# Mutating a minibinder against a TraR/DksA family regulator

A lone glutamate stood out on the surface we are about to visit, an acid among arginines, lysines and hydrophobic side chains. It belonged to our target, a TraR/DksA family transcriptional regulator from Bacteroidota. Every structure and outcome here was predicted by computer, and none was tested at the bench.

The target sequence: MKEAEIRERFKAAIAKTQKRIIQYEALSGPVAPDNAIGRVSRMDAINNKGVTDAALRKAKEQLQGLERNLEKIGSSEFGVCMQCKKTIPIERILLAPESSFCVNCAR

The starting minibinder, 85 residues long: SRARDLQRVRDDLDDLLKVYTDLKQKKVIKATKKAMKAKSVKEKLKKVRELRKEVMKFEKKEPDYGGGEAKVREIEQILVDLKNQ

Here is the predicted structure of the unmutated complex.
């Protein structure tokens, strides 16, 4: 696979992750201070916000990993496991492009 | 929202399709396409579980190309959550 194709795959993954972050940020706003939510439990509203906040944090971490690995494309650091220093196959990299670890070290 | 979660599922399945097409894994490709074509959450979940089995078979043969099963589990969890709404 050519370097230009790899760059485009990473840019596409970044764009998808940025869209998810925007969507999650729209959901992670403050819960409206309104006790007229009918009979819906306040605990249900708090739980939904907690799940959304966790998803937002995970998406931001994924974006950071994608950007970090994009910068390495074309250098000797790209596709090298940070722990064991073995070369990671490109198809494995594209399954988890935010990761800096091979399958064995990523457990 | 339901619409955003379904878009996430579609995007993730499309990413898997591209990678397994590059790997020329015909059975995984076929299972991925079936999951993409399924229209209901219930049917997508069924097809995603079948996809997970095919990915696991491939990863046993090619352990250095792992990580796909974990991605399928993420998709599966989104669909389970949608089904329970």

That glutamate was the target's Glu91, in a helix that also carried Leu94 and Leu95. Another helical stretch of the target presented the basic residues Arg9, Lys16, Lys19 and Arg20. The binder laid its first helix across both regions, while one of its loops reached target Pro89, Glu91 and Arg92. Each candidate was made from, and compared with, the best design so far, which I'll call the baseline.

## Aspartate 22 to arginine

Changing aspartate 22 to arginine, in the binder's first helix, gave a far better predicted binder. The aspartate had formed a salt bridge with target Arg9. The arginine instead paired with target Glu91 and rested against Met1, and binder Val19 gained contact with Glu91 too. A long, positive side chain apparently suited this spot by reaching the acid. This candidate became the baseline.

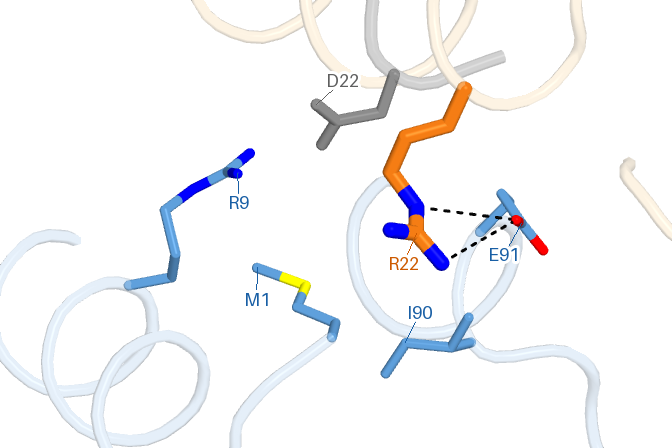
Aspartate 22 to arginine, with the old side chain in gray, the new one in orange, and target Met1, Arg9, Ile90 and Glu91 in blue. The close-ups each come from a single predicted structure, whose polar contacts are dashed; the description keeps to bonds found in a majority of the models.

## Lysine 24 to glycine and tyrosine 65 to phenylalanine

Together, lysine 24 to glycine and tyrosine 65 to phenylalanine were predicted to be harmful. Both lay in binder loops. Position 24 had no lasting contact with the target before or after, and the phenylalanine met target Pro89 and Glu91 as the tyrosine had. The contacts did not explain the decline, and neither mutation was kept.

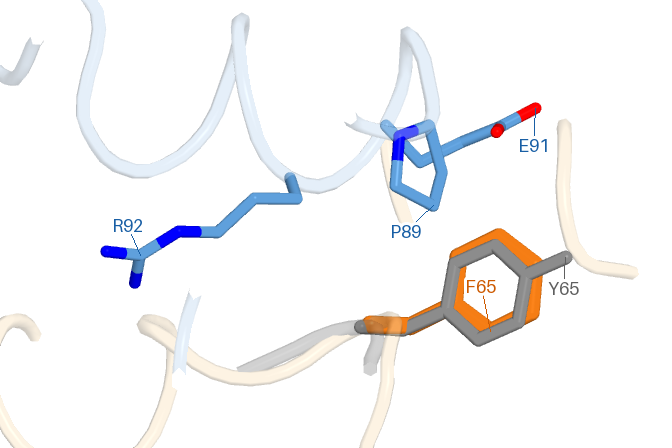
Tyrosine 65 to phenylalanine, beside target Pro89, Glu91 and Arg92.

## Arginine 22 to serine and leucine 23 to alanine

The candidate combining arginine 22 to serine with leucine 23 to alanine was expected to be a much weaker binder. In the baseline, both residues had touched target Glu91, one through charge and one through packing. With both shortened, the binder could not be placed reliably on the target, perhaps because too little remained to hold this end of the helix. The baseline stood.

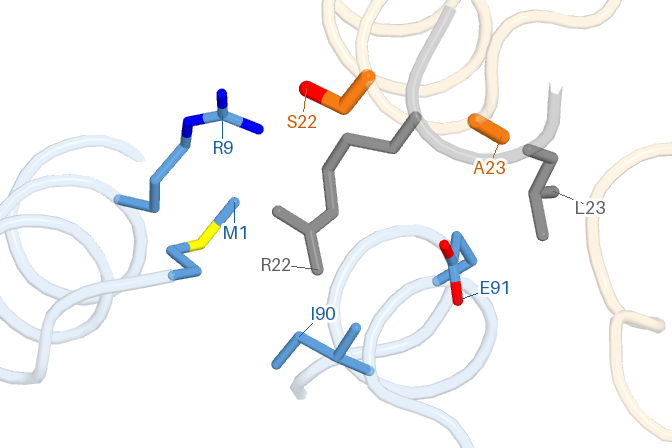
Arginine 22 to serine and leucine 23 to alanine, with target Met1, Arg9, Ile90 and Glu91.

## Arginine 4 to glutamate and arginine 22 to serine

For arginine 4 to glutamate with arginine 22 to serine, the predicted effect was strongly negative. Early in the first helix, binder Glu4 only grazed target Gln23, where the arginine had packed. Binder Ser22 offered target Glu91 a hydrogen bond in place of the salt bridge, and binder Tyr20 lost contact with target Leu95. The missing charge pair was a plausible cause, though the mutations were not separated. Both were dropped.

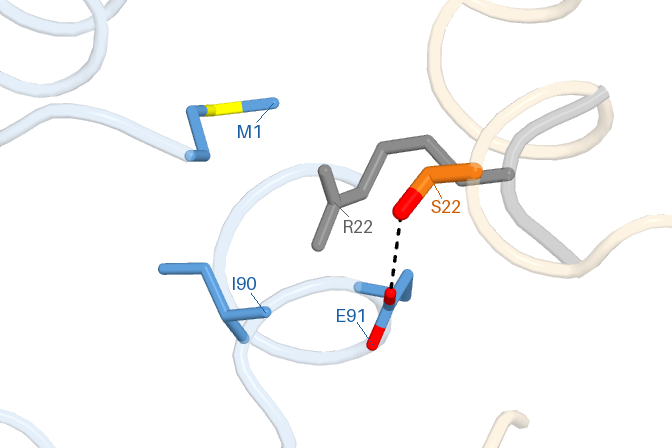
Arginine 22 to serine, near target Met1, Ile90 and Glu91.

## Proline 63 to tyrosine

Mutating proline 63 to tyrosine was predicted to diminish binding sharply. This proline in the binder's loop had only brushed target Val103, yet the candidate had no dependable bound arrangement. So slight a contact hardly explained the result. The proline may have shaped the loop, or the larger ring may not have fitted. Pro63 stayed.

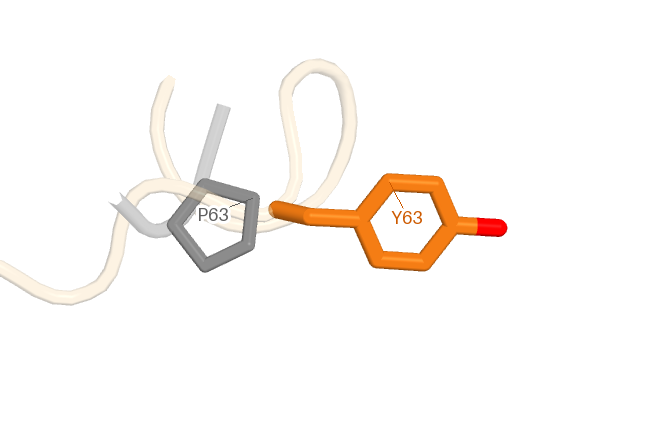
Proline 63 to tyrosine, laid onto the baseline's pose, with no target residue close enough to draw.

## Arginine 22 to proline

Arginine 22 to proline produced a far poorer predicted binder. The arginine had engaged target Met1 and Glu91, whereas the proline candidate's position on the target was uncertain. Proline has no charge to offer a glutamate and no backbone amide hydrogen to support a helix, and either lack could have mattered. The arginine was retained.

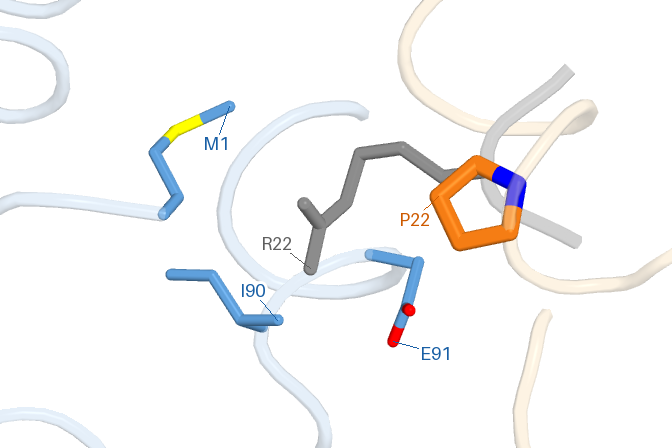
Arginine 22 to proline, with target Met1, Ile90 and Glu91.

## Glycine 66 to proline

In the binder's loop, glycine 66 to proline was predicted to be very harmful. The glycine had made a backbone hydrogen bond to target Arg92, and after the mutation no trustworthy complex emerged. Glycine can adopt backbone angles that proline cannot, so the loop may have lost the shape that allowed this bond. The baseline was unchanged.

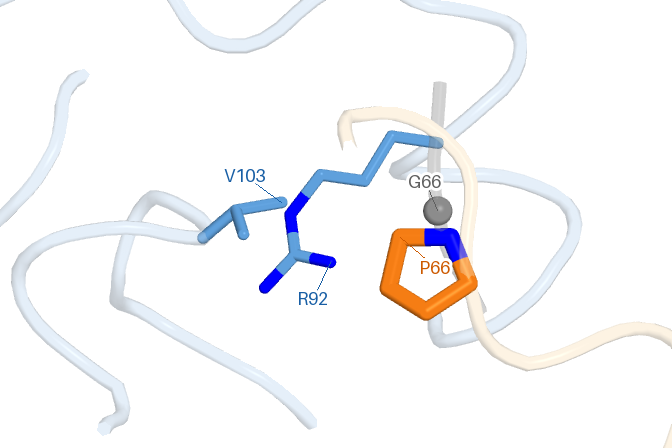
Glycine 66 to proline, alongside target Arg92 and Val103.

## Arginine 8 to glutamate

In the binder's first helix, arginine 8 to glutamate was predicted to boost binding. The arginine had lain against target Arg20, positive beside positive. The glutamate formed salt bridges with target Lys19 and Arg20 and leaned on Lys16, so repulsion seemed to have given way to attraction.

Nearby contacts shifted as well. Binder Asp15 gave up its salt bridge with target Lys16 and met Arg9, while binder Arg4 and Lys71 came near the like charges of target Lys19 and Lys16, respectively. Glu8 joined Arg22 in the baseline.

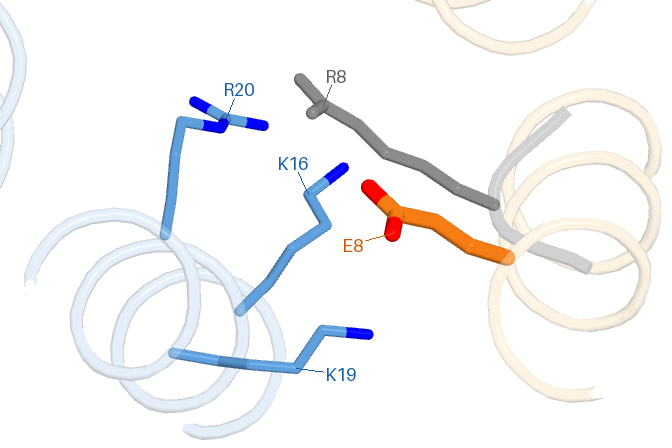
Arginine 8 to glutamate, facing target Lys16, Lys19 and Arg20.

## Leucine 23 to arginine and proline 63 to tryptophan

With leucine 23 to arginine and proline 63 to tryptophan, the candidate was expected to be a far weaker binder. The leucine had sat against target Glu91, and the proline had skimmed target Val103 and Arg107. The new complex was too uncertain to read contacts from. Either the altered helix packing or the bulkier loop could have been responsible, and neither mutation went forward.

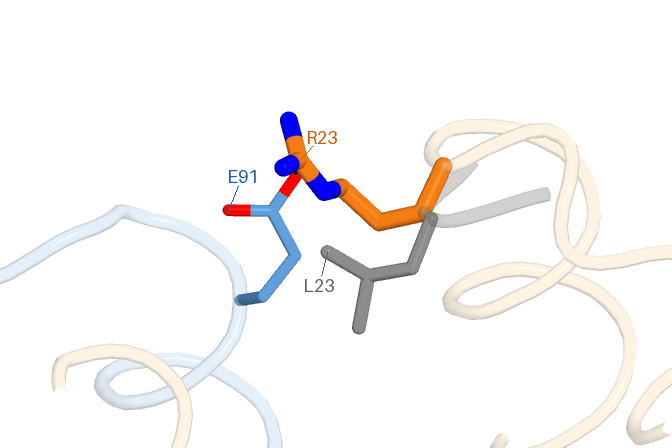
Leucine 23 to arginine, next to target Glu91.

## Leucine 23 to lysine

The single mutation of leucine 23 to lysine had a large negative predicted effect. Like the leucine, the lysine lay against target Glu91, but it formed no salt bridge. Binder Asp15 also lost its packing against target Arg9. A neighboring acid evidently did not make every positive charge useful, and position 23 may have needed leucine's hydrophobic bulk. Leu23 remained.

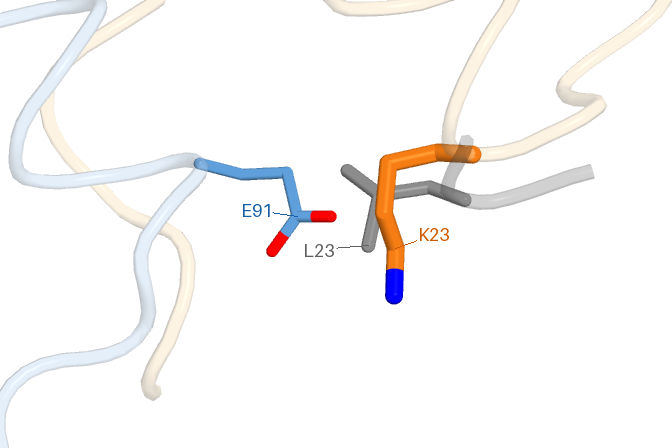
Leucine 23 to lysine, with target Glu91.

## Glutamate 8 to lysine

Turning glutamate 8 to lysine gave a much poorer predicted binder. The salt bridges with target Lys19 and Arg20 vanished, and a positive side chain again sat against Arg20. Target Lys16 exchanged its salt bridge with binder Asp12 for one with Asp15, and several other contacts reverted to the starting pattern. This supported the inference that the basic patch disfavored a positive charge at position 8. The baseline kept Glu8.

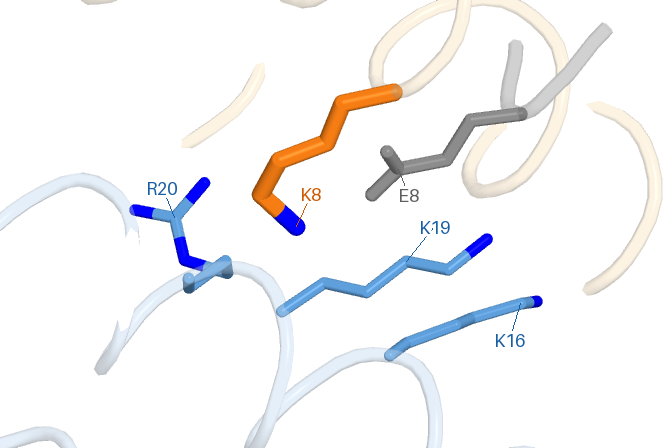
Glutamate 8 to lysine, opposite target Lys16, Lys19 and Arg20.

## Arginine 4 to aspartate and aspartate 15 to leucine

Arginine 4 to aspartate and aspartate 15 to leucine, both in the binder's first helix, were together predicted to be helpful. Where the arginine had brought a like charge close to target Lys19, the new aspartate made a salt bridge. At position 15, leucine gave up a salt bridge with target Arg9 but still packed against it, plausibly along the arginine's hydrocarbon stem. Binder Tyr20 lost contact with target Leu95. Neither mutation could be credited alone, and both entered the baseline.

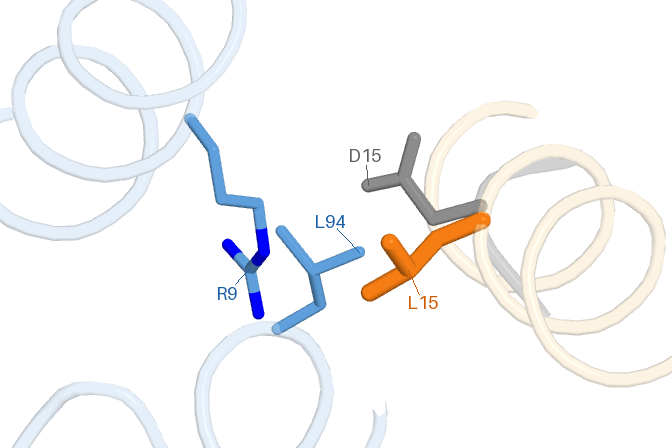
Aspartate 15 to leucine, with target Arg9 and Leu94.

## Tyrosine 65 to serine

Changing tyrosine 65 to serine was predicted to diminish binding. The aromatic ring had rested on target Pro89 and Glu91, while the serine made only glancing contact with Pro89 and Leu95. The backbone hydrogen bond from binder Gly66 to target Arg92 disappeared too, suggesting that the ring had helped to seat the loop. The serine was not adopted.

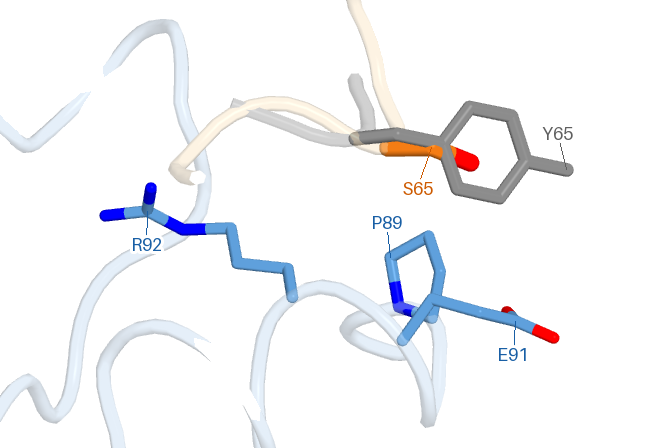
Tyrosine 65 to serine, near target Pro89, Glu91 and Arg92.

## Tyrosine 65 to phenylalanine

On its own, tyrosine 65 to phenylalanine was predicted to be harmless, with no clear gain. Either ring packed against target Pro89 and Glu91, so the hydroxyl appeared dispensable. This cast suspicion on lysine 24 to glycine in the earlier pair, although the baseline had changed in between. Tyr65 was kept.

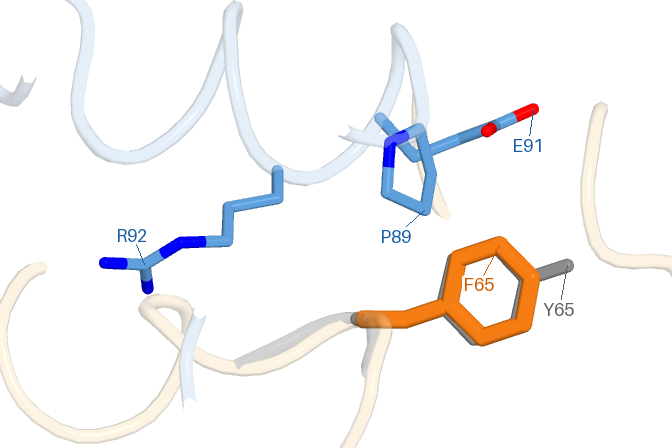
Tyrosine 65 to phenylalanine, with target Pro89, Glu91 and Arg92.

## Glutamate 8 to valine

The predicted effect of glutamate 8 to valine was roughly neutral. In this baseline the glutamate had formed salt bridges with target Lys16 and Arg20, while the valine scarcely reached Lys16. Losing those bridges cost little, so avoiding a positive charge here may have mattered more than supplying a negative one, at least with binder Asp4 and Leu15 present. The baseline held.

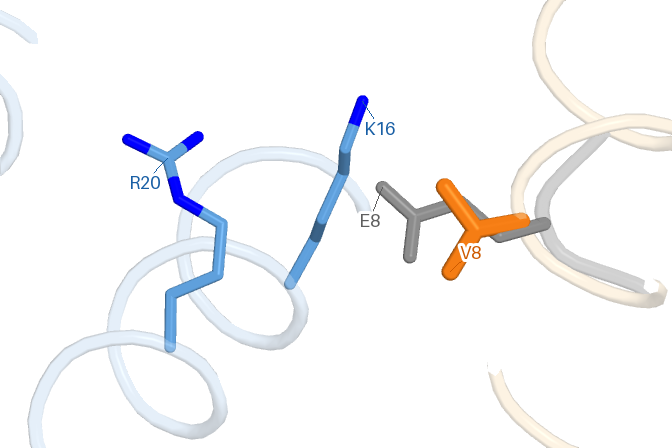
Glutamate 8 to valine, beside target Lys16 and Arg20.

## Arginine 22 to tyrosine

The candidate carrying arginine 22 to tyrosine was expected to be a much weaker binder. The tyrosine still touched target Glu91, but packing replaced the salt bridge. Size alone seemed insufficient, which agreed with the other variants at this position in pointing to arginine's positive charge. Arg22 stayed in place.

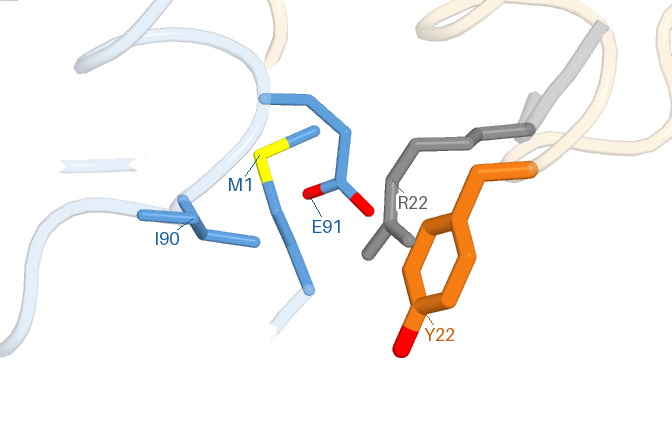
Arginine 22 to tyrosine, alongside target Met1, Ile90 and Glu91.

## Leucine 15 to methionine and glycine 67 to proline

Combining leucine 15 to methionine with glycine 67 to proline left predicted binding about the same. The methionine kept the contact with target Arg9 and added Leu95. In the binder's loop, the glycine had lightly touched target Arg92 and Leu95, whereas the proline settled against Leu95 and Ala96. Binder Lys71 was also no longer close to target Lys16. The contacts did not explain why these changes brought no net gain, and the pair was not carried forward.

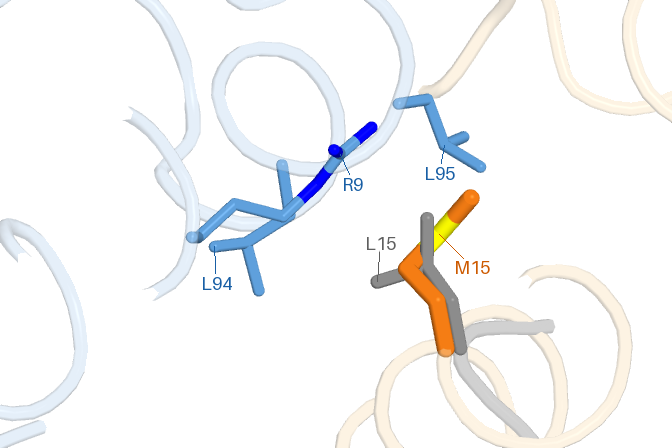
Leucine 15 to methionine, with target Arg9, Leu94 and Leu95.

## What this target wanted from a binder

The best design overall carried arginine 4 to aspartate, arginine 8 to glutamate, aspartate 15 to leucine and aspartate 22 to arginine. It was a far better predicted binder than the start, and its interface was modelled with confidence.

Its sequence: SRADDLQEVRDDLDLLLKVYTRLKQKKVIKATKKAMKAKSVKEKLKKVRELRKEVMKFEKKEPDYGGGEAKVREIEQILVDLKNQ

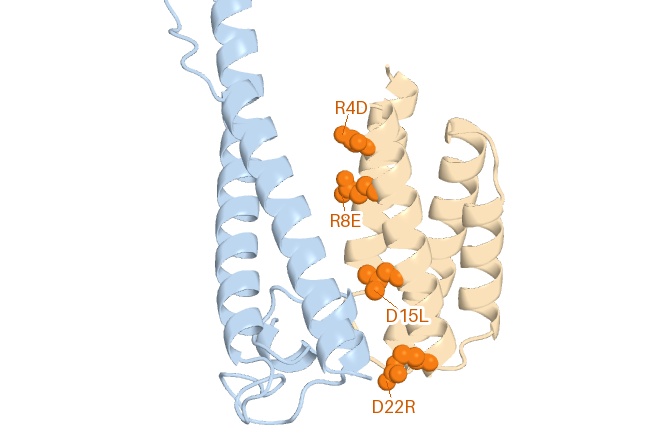
The whole final complex, with the target in pale blue, the binder in pale orange and the side chains that differ from the start as orange spheres.

Around target Glu91, the predictions favored an arginine at binder position 22 to make the salt bridge, with hydrophobic Leu23 alongside. Binder Val19, which was never varied, packed against target Glu91, Leu94 and Leu95.

Along the target's basic helix, they favored a binder face that was acidic or neutral. Binder Asp4 paired with target Lys19, Glu8 with Lys16 and Arg20, and Asp12 with Lys16, although valine served about as well at position 8. Leucine or methionine at position 15 could lie against target Arg9, though each was tested only with a second mutation.

In the binder's loop, the predictions favored proline at 63, an aromatic ring at 65 against target Pro89, and glycine at 66 for the backbone hydrogen bond to target Arg92. They argued against a positive charge at position 8, replacing Arg22, lysine at 23, a bulky aromatic at 63, serine at 65 and proline at 66.